User: A histidine on a loop of my target, a DUF4440 domain-containing protein from Hyphomonadaceae, meets both the third and fourth helices of a 63-residue minibinder.

Target: MKTTFASLFIASTMAFAPMSFADETTNTDLEFETAKDIIWEKELSIYAGRGDGDLGPYISNLAEGYSAWSPHMSTPNSAEAMYAAADRMTDQTEEELAMEFVGFTLNGTTAIIYYQTHMTRNGAGEEVDHRYEVTHTWAYEDGAWKVLGGMARSRPDRD

Starting binder: MRESPREQGARVLEEAAAFERRRREDPELKALTQDEFMERLAERLRELGFSEEEVAIYMLLSQ

What surrounds that histidine?

Expert: It is target H72, and its neighbor M73 lies against binder helix 4, which also reaches target R50, M82 and M89. Helix 3 meets target H130 and S154, while helix 1 forms salt bridges with target E126. All structures and binding changes here come from a model's assessment of each interface, not from measurement. Each trial modifies the parent sequence, the best design so far.

User: What does G9I/E20R do in helix 1? G9 grazes target R88, while E20 rests on target V128 and hydrogen-bonds to H130.

Expert: Predicted affinity decreases. I9 meets target A85, and R20 keeps the H130 bond while leaning on target E126. Binder R21 and R24 lose their salt bridges to E126, so the added arginine may disturb its neighbors.

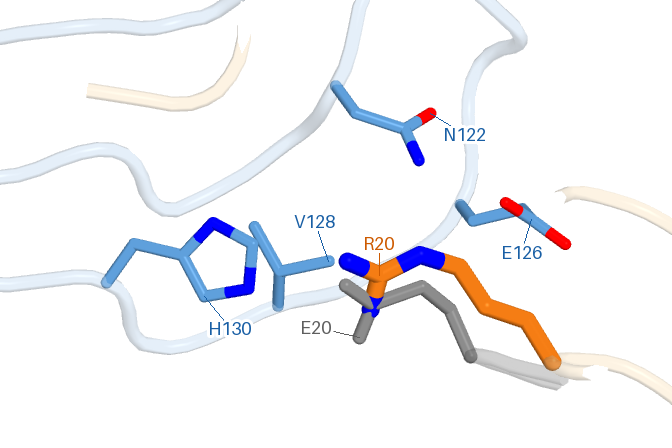
E20R near target E126, V128 and H130, with the old side chain gray, the new one orange and target residues blue. Here and below, any dashes link polar atoms that lie close in one sampled model; the text goes by what most predictions agree on, which may be fewer bonds.

User: And E20D/L60F? In helix 4, L60 sits against target M82.

Expert: This pair underperforms in silico. The shorter D20 bonds to target N122 instead of H130, and binder Y58 loses its own N122 bond. F60 adds target R50, L55 and Y58 to its contacts, but the broader packing apparently brings no net gain.

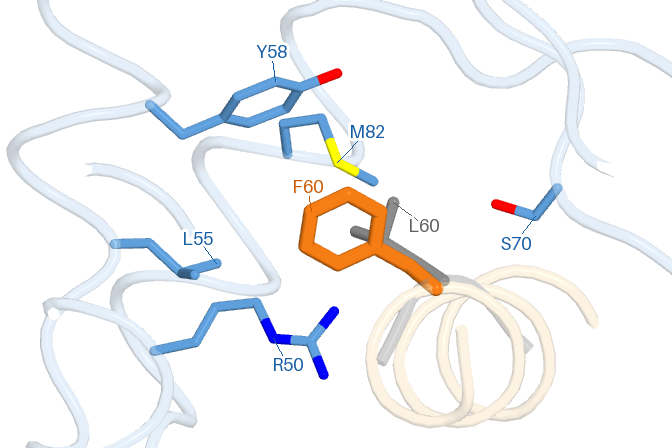
L60F among target R50, L55, Y58 and M82.

User: What about L13I/E52M? L13 in helix 1 touches target Q92, and E52 in helix 4 touches target M73.

Expert: The trial is predicted to be neutral. I13 only brushes target T90, Q92 and A124, and M52 hardly reaches M73, suggesting that neither original contact is essential.

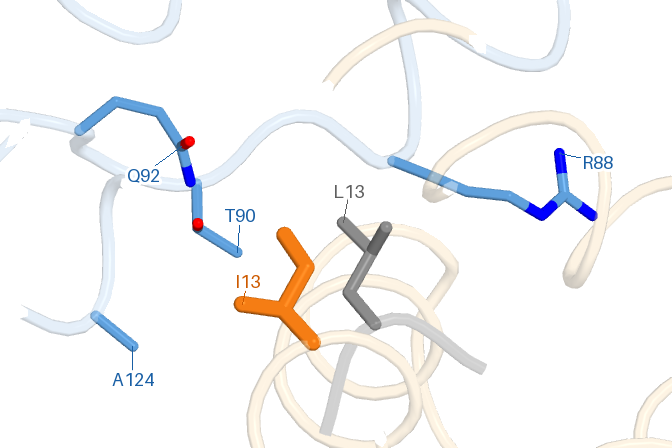
L13I beside target T90, Q92 and A124.

User: How does L13Y/Q63L fare? Besides the Q92 contact, it involves the binder's terminal Q63, which lies on target Y132 and A152.

Expert: Predicted affinity is essentially unchanged. Y13 still meets Q92. L63 keeps both partners, adds target P71 and bonds through its backbone to target R50. Both sites seem to accept these side chains.

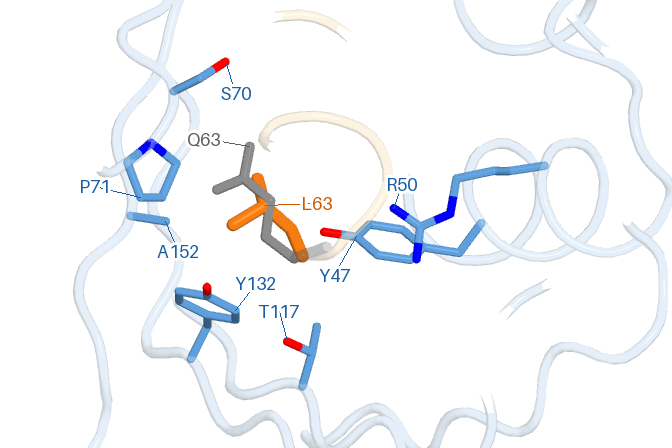
Q63L near target R50, P71, Y132 and A152.

User: In helix 3, E39 hydrogen-bonds to target H72, and R46 to its backbone. What happens with E39A/R46K?

Expert: It performs like the parent sequence in silico. A39 touches H72 without bonding, and K46 barely reaches it. Those hydrogen bonds probably contribute little, as is common where water can replace a partner.

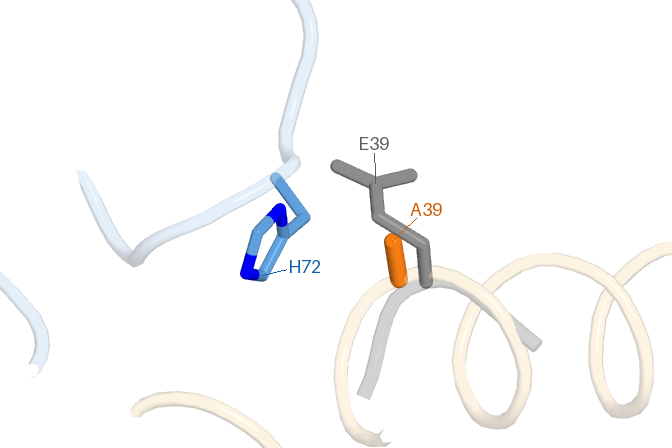
E39A beside target H72.

User: And Q34K/R46Y? Alongside R46's bond to H72, this involves Q34 in helix 3, which lies along target H130, R131 and Y132, bonding to the R131 backbone and S154.

Expert: These substitutions are expected to reduce affinity. K34 exchanges that network for a salt bridge to target D157, while Y46 skims target M73. Losing the glutamine is the likelier cause, since its amide both donates and accepts hydrogen bonds, whereas lysine only donates. The tyrosine could also contribute.

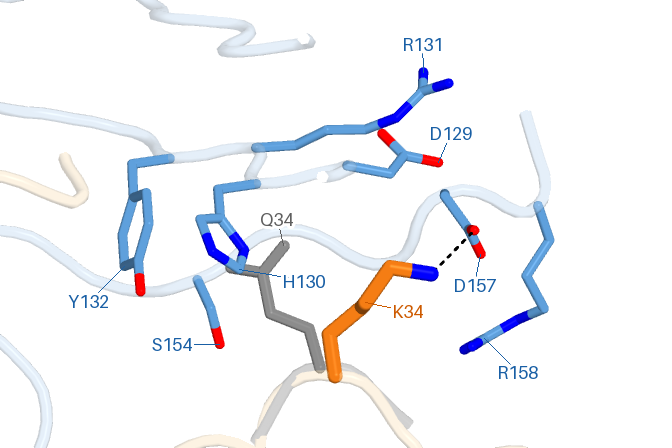
Q34K near target H130, R131, Y132, S154 and D157.

User: What of L13V/E20H, where L13 meets target Q92 and E20 meets target V128 and H130?

Expert: The predicted effect is neutral. V13 makes only glancing contacts, and H20 shifts onto target E126. Unlike in the arginine trial, the neighboring salt bridges survive, which may explain the tolerance here.

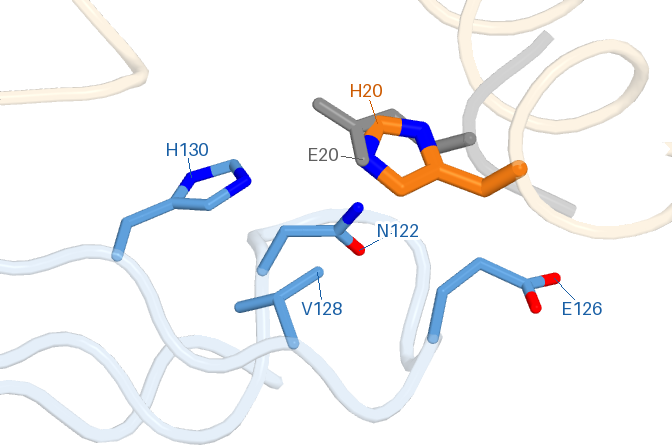
E20H near target E126, V128 and H130.

User: How about A10W/L13S in helix 1? A10 grazes target R88, and L13 rests on target Q92.

Expert: The combination is predicted to be deleterious. W10 lies against target T90, and S13 hydrogen-bonds to it. Elsewhere, binder E20 leaves target V128 and binder L60 leaves target M82, so redistributing bulk along this helix may unsettle the wider fit.

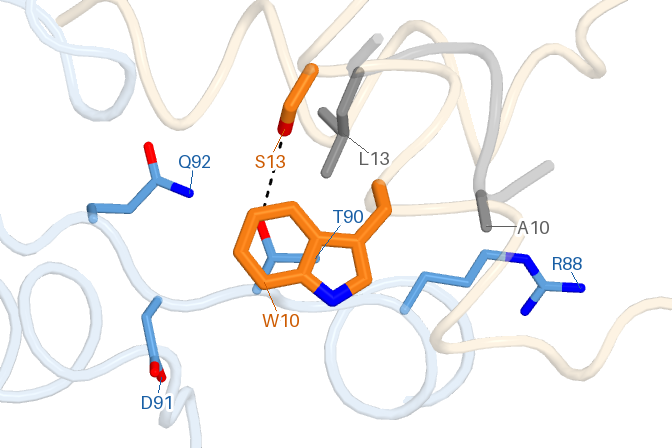
A10W/L13S beside target R88, T90 and Q92.

User: What does D35L/R46M do? Both old residues contact target H72 from helix 3, and D35 also bonds to target S154.

Expert: Predicted affinity holds steady. L35 scarcely touches either partner, and M46 has no consistent target contact. These polar interactions appear dispensable.

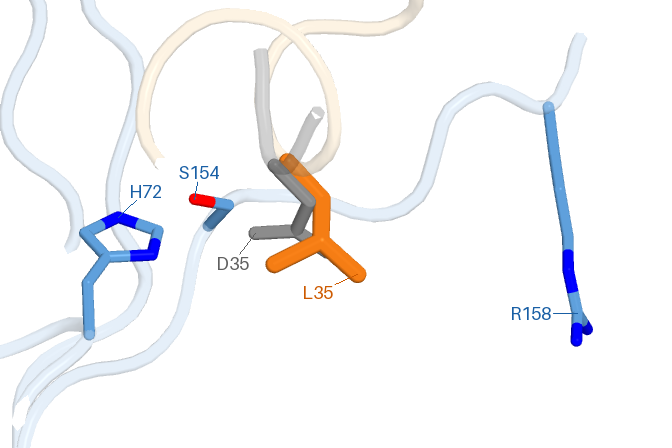
D35L near target H72 and S154.

User: And E20R/D35Y, replacing the acids that bond to target H130 and S154, respectively?

Expert: It underperforms in silico. Y35 lies against target H72 and S154. R20 forms a salt bridge with target E126, while binder R21 and R24 again lose theirs. The repetition suggests that the arginines compete for one carboxylate.

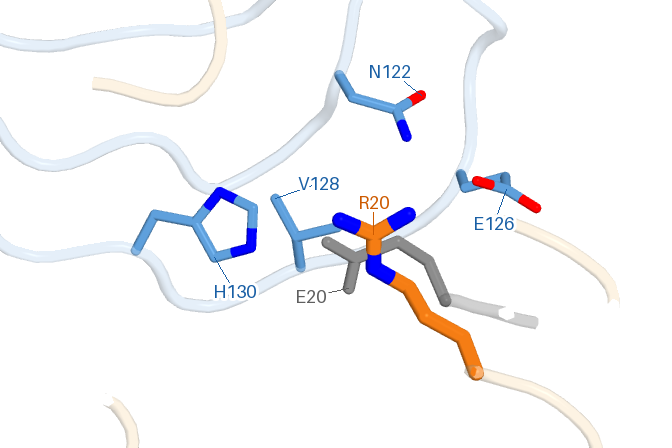
E20R beside target N122, E126, V128 and H130.

User: What about E52A/E53L in helix 4? E52 contacts target M73, and E53 just reaches target A81.

Expert: Little change in affinity is expected. A52 largely lets go of M73, while L53 settles against target A81, A84 and R88. The gain and loss may cancel, or both may be minor.

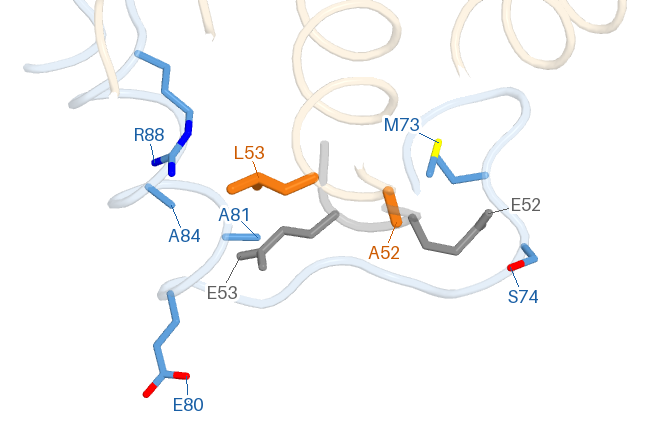
E52A/E53L near target M73, A81, A84 and R88.

User: How does A56S/Q63S compare? A56 in helix 4 touches target M73, and Q63 touches target Y132 and A152.

Expert: It outperforms the parent sequence in silico and takes its place. S56 stays on M73, while S63 meets target P71 and Y132 and bonds through its backbone to target Y47. Binder E39 and R46 lose their H72 bonds. Small polar side chains may let helix 4 and the terminus seat better, though neither serine can be credited alone.

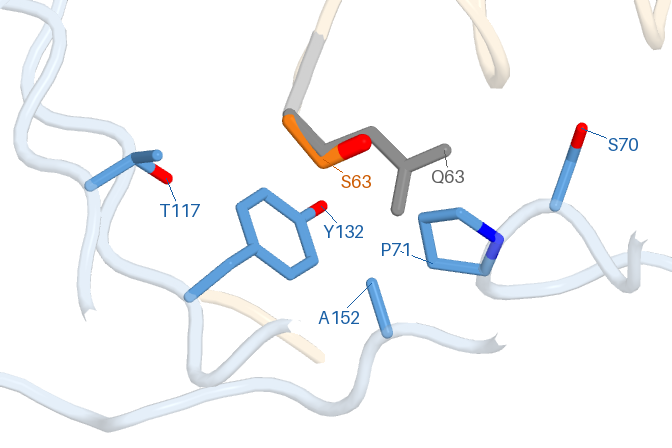
Q63S near target P71, Y132 and A152.

User: With both serines carried forward, what does M38F/S63K do? M38 in helix 3 contacts target H72 and H130, and S63 contacts target Y47, P71 and Y132.

Expert: It is predicted to be neutral. F38 keeps the same partners. K63 hydrogen-bonds to target Y47 and H136, and through its backbone to R50. The cost of stripping water from a charged lysine may offset those bonds.

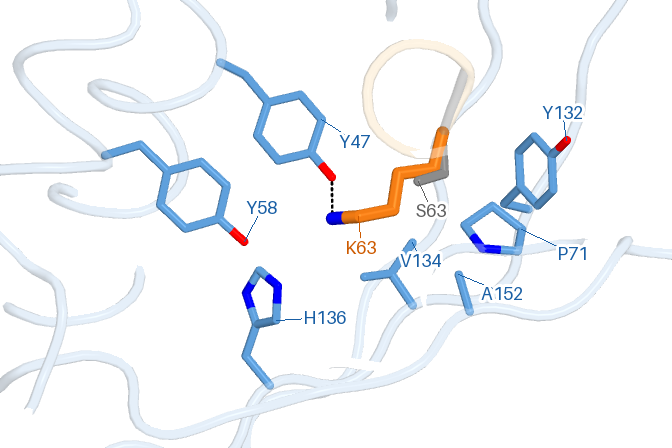
S63K among target Y47, P71, Y132 and H136.

User: And E20H/S63L, with E20 bonded to target H130 and the S63 backbone to target Y47?

Expert: Predicted affinity decreases. H20 touches target E126 and V128 without the H130 bond, and the L63 backbone bonds to target R50 instead of Y47. Each new residue appeared earlier in a neutral pair, so their effects seem to depend on context. The contacts do not clearly explain why.

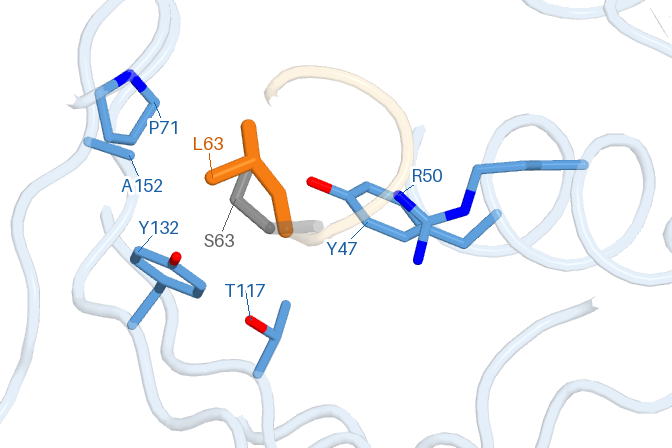
S63L near target Y47, R50, P71 and Y132.

User: What happens with R6K/E54D? R6 in helix 1 brushes target D87, R88 and T90, while E54 in helix 4 has no lasting target contact.

Expert: Predicted affinity increases, and both substitutions join the parent sequence. K6 forms a salt bridge with target D91. D54 forms another with target R88 and rests against M89, while binder S56 now bonds to target S70. Since the charges are unchanged, the shorter side chains probably position them better, although their separate contributions are unknown.

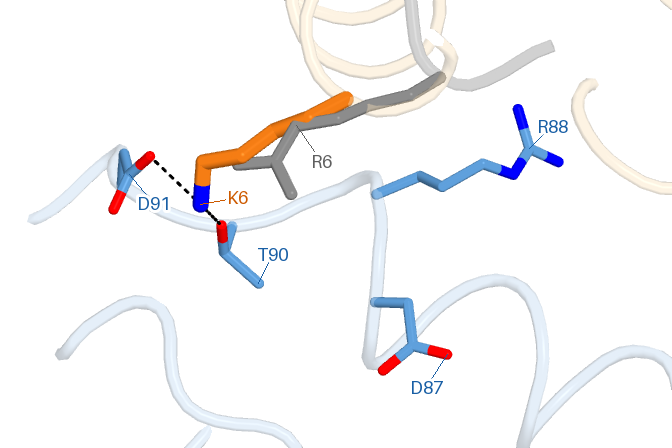
R6K beside target D87, R88, T90 and D91.

User: What about S62D/S63M? S62 ends helix 4, lightly touching target R50, M119, H130 and Y132, and S63 sits on target P71 and Y132.

Expert: The variant matches the parent sequence in silico. D62 hydrogen-bonds to H130 and Y132, and the M63 backbone to target Y47 and R50. Binder L13 loses its packing against target M89 and Q92, possibly balancing the gains.

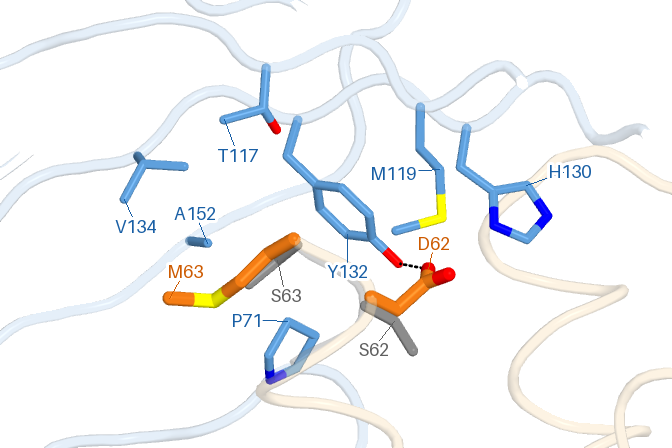
S62D/S63M near target P71, H130, Y132 and A152.

User: And M59I/L61E in helix 4? M59 contacts target H72 and M73, while L61 lies against target R50 and bonds to it through the backbone.

Expert: This is predicted to be strongly deleterious. I59 keeps its partners and adds target P71, but E61 loses R50 and touches target M89 instead. The bridge from binder K6 to target D91 also disappears. Placing a charge where leucine was packed is a plausible cause, though the branched isoleucine may also fit poorly.

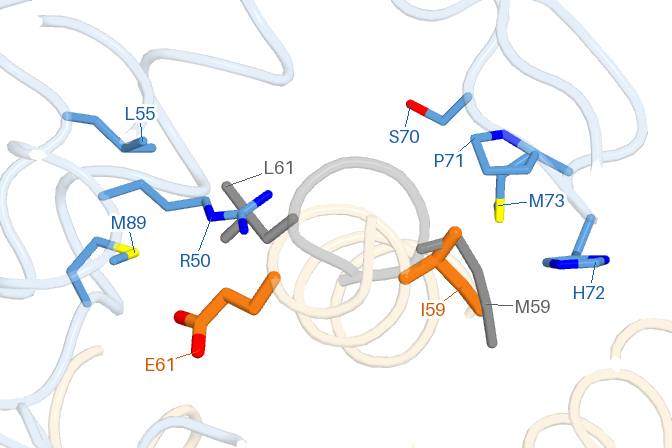
M59I/L61E among target R50, P71, H72, M73 and M89.

User: How does R21V/E53Q fare? R21 in helix 1 forms a salt bridge with target E126, and E53 now rests on target A81.

Expert: The pair is expected to reduce affinity. Q53 retains A81, and V21 still touches E126 but cannot pair with its charge. Binder K6 also loses its bridge to target D91, so weaker charge pairing is the likely explanation.

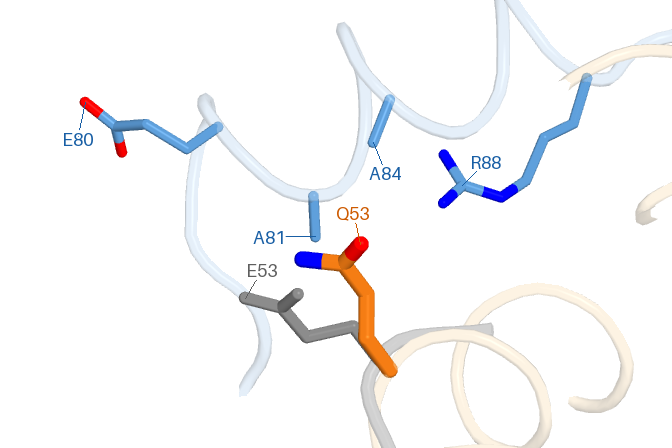
E53Q near target E80, A81, A84 and R88.

User: Which design comes out best overall?

Expert: The one carrying R6K/E54D/A56S/Q63S. It outperforms the starting binder in silico, and its interface is confidently predicted.

Final binder: MRESPKEQGARVLEEAAAFERRRREDPELKALTQDEFMERLAERLRELGFSEEDVSIYMLLSS

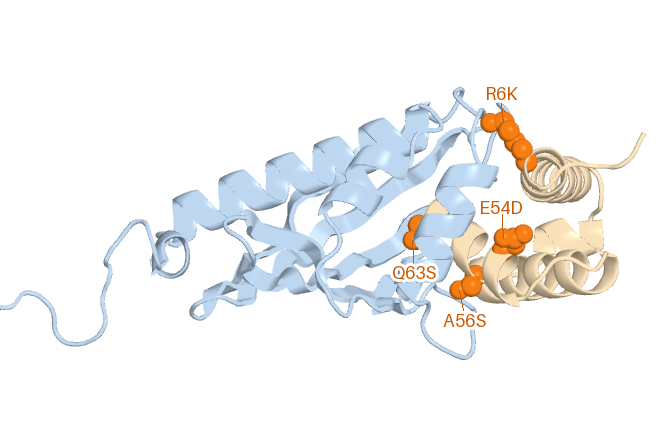
The final complex, with the target pale blue, the binder pale orange and side chains that differ from the start as orange spheres.

User: What does this target want from a binder?

Expert: The predictions favor a hydrophobic face on helix 4, with binder V55 and M59 on target M73, I57 and L60 around target M82, and L61 against target R50. They also favor serines at binder positions 56 and 63 together. Larger residues at 63 bring no predicted gain in the pairs examined.

Around that face, they favor well-placed charges: binder K6 opposite target D91, D54 opposite target R88, and R21 and R24 opposite target E126. On helix 3, they favor the amide of binder Q34 against target R131 and S154. Target H72 stays covered by binder M38 and M59, while the hydrogen bonds from binder positions 35, 39 and 46 appear optional.

Because substitutions come in pairs, single-position lessons remain inferences. Within that limit, the predictions argue against arginine at binder position 20, replacing R21 or Q34, the combinations A10W/L13S, E20D/L60F and E20H/S63L, and above all M59I/L61E, which puts a charge into the hydrophobic face.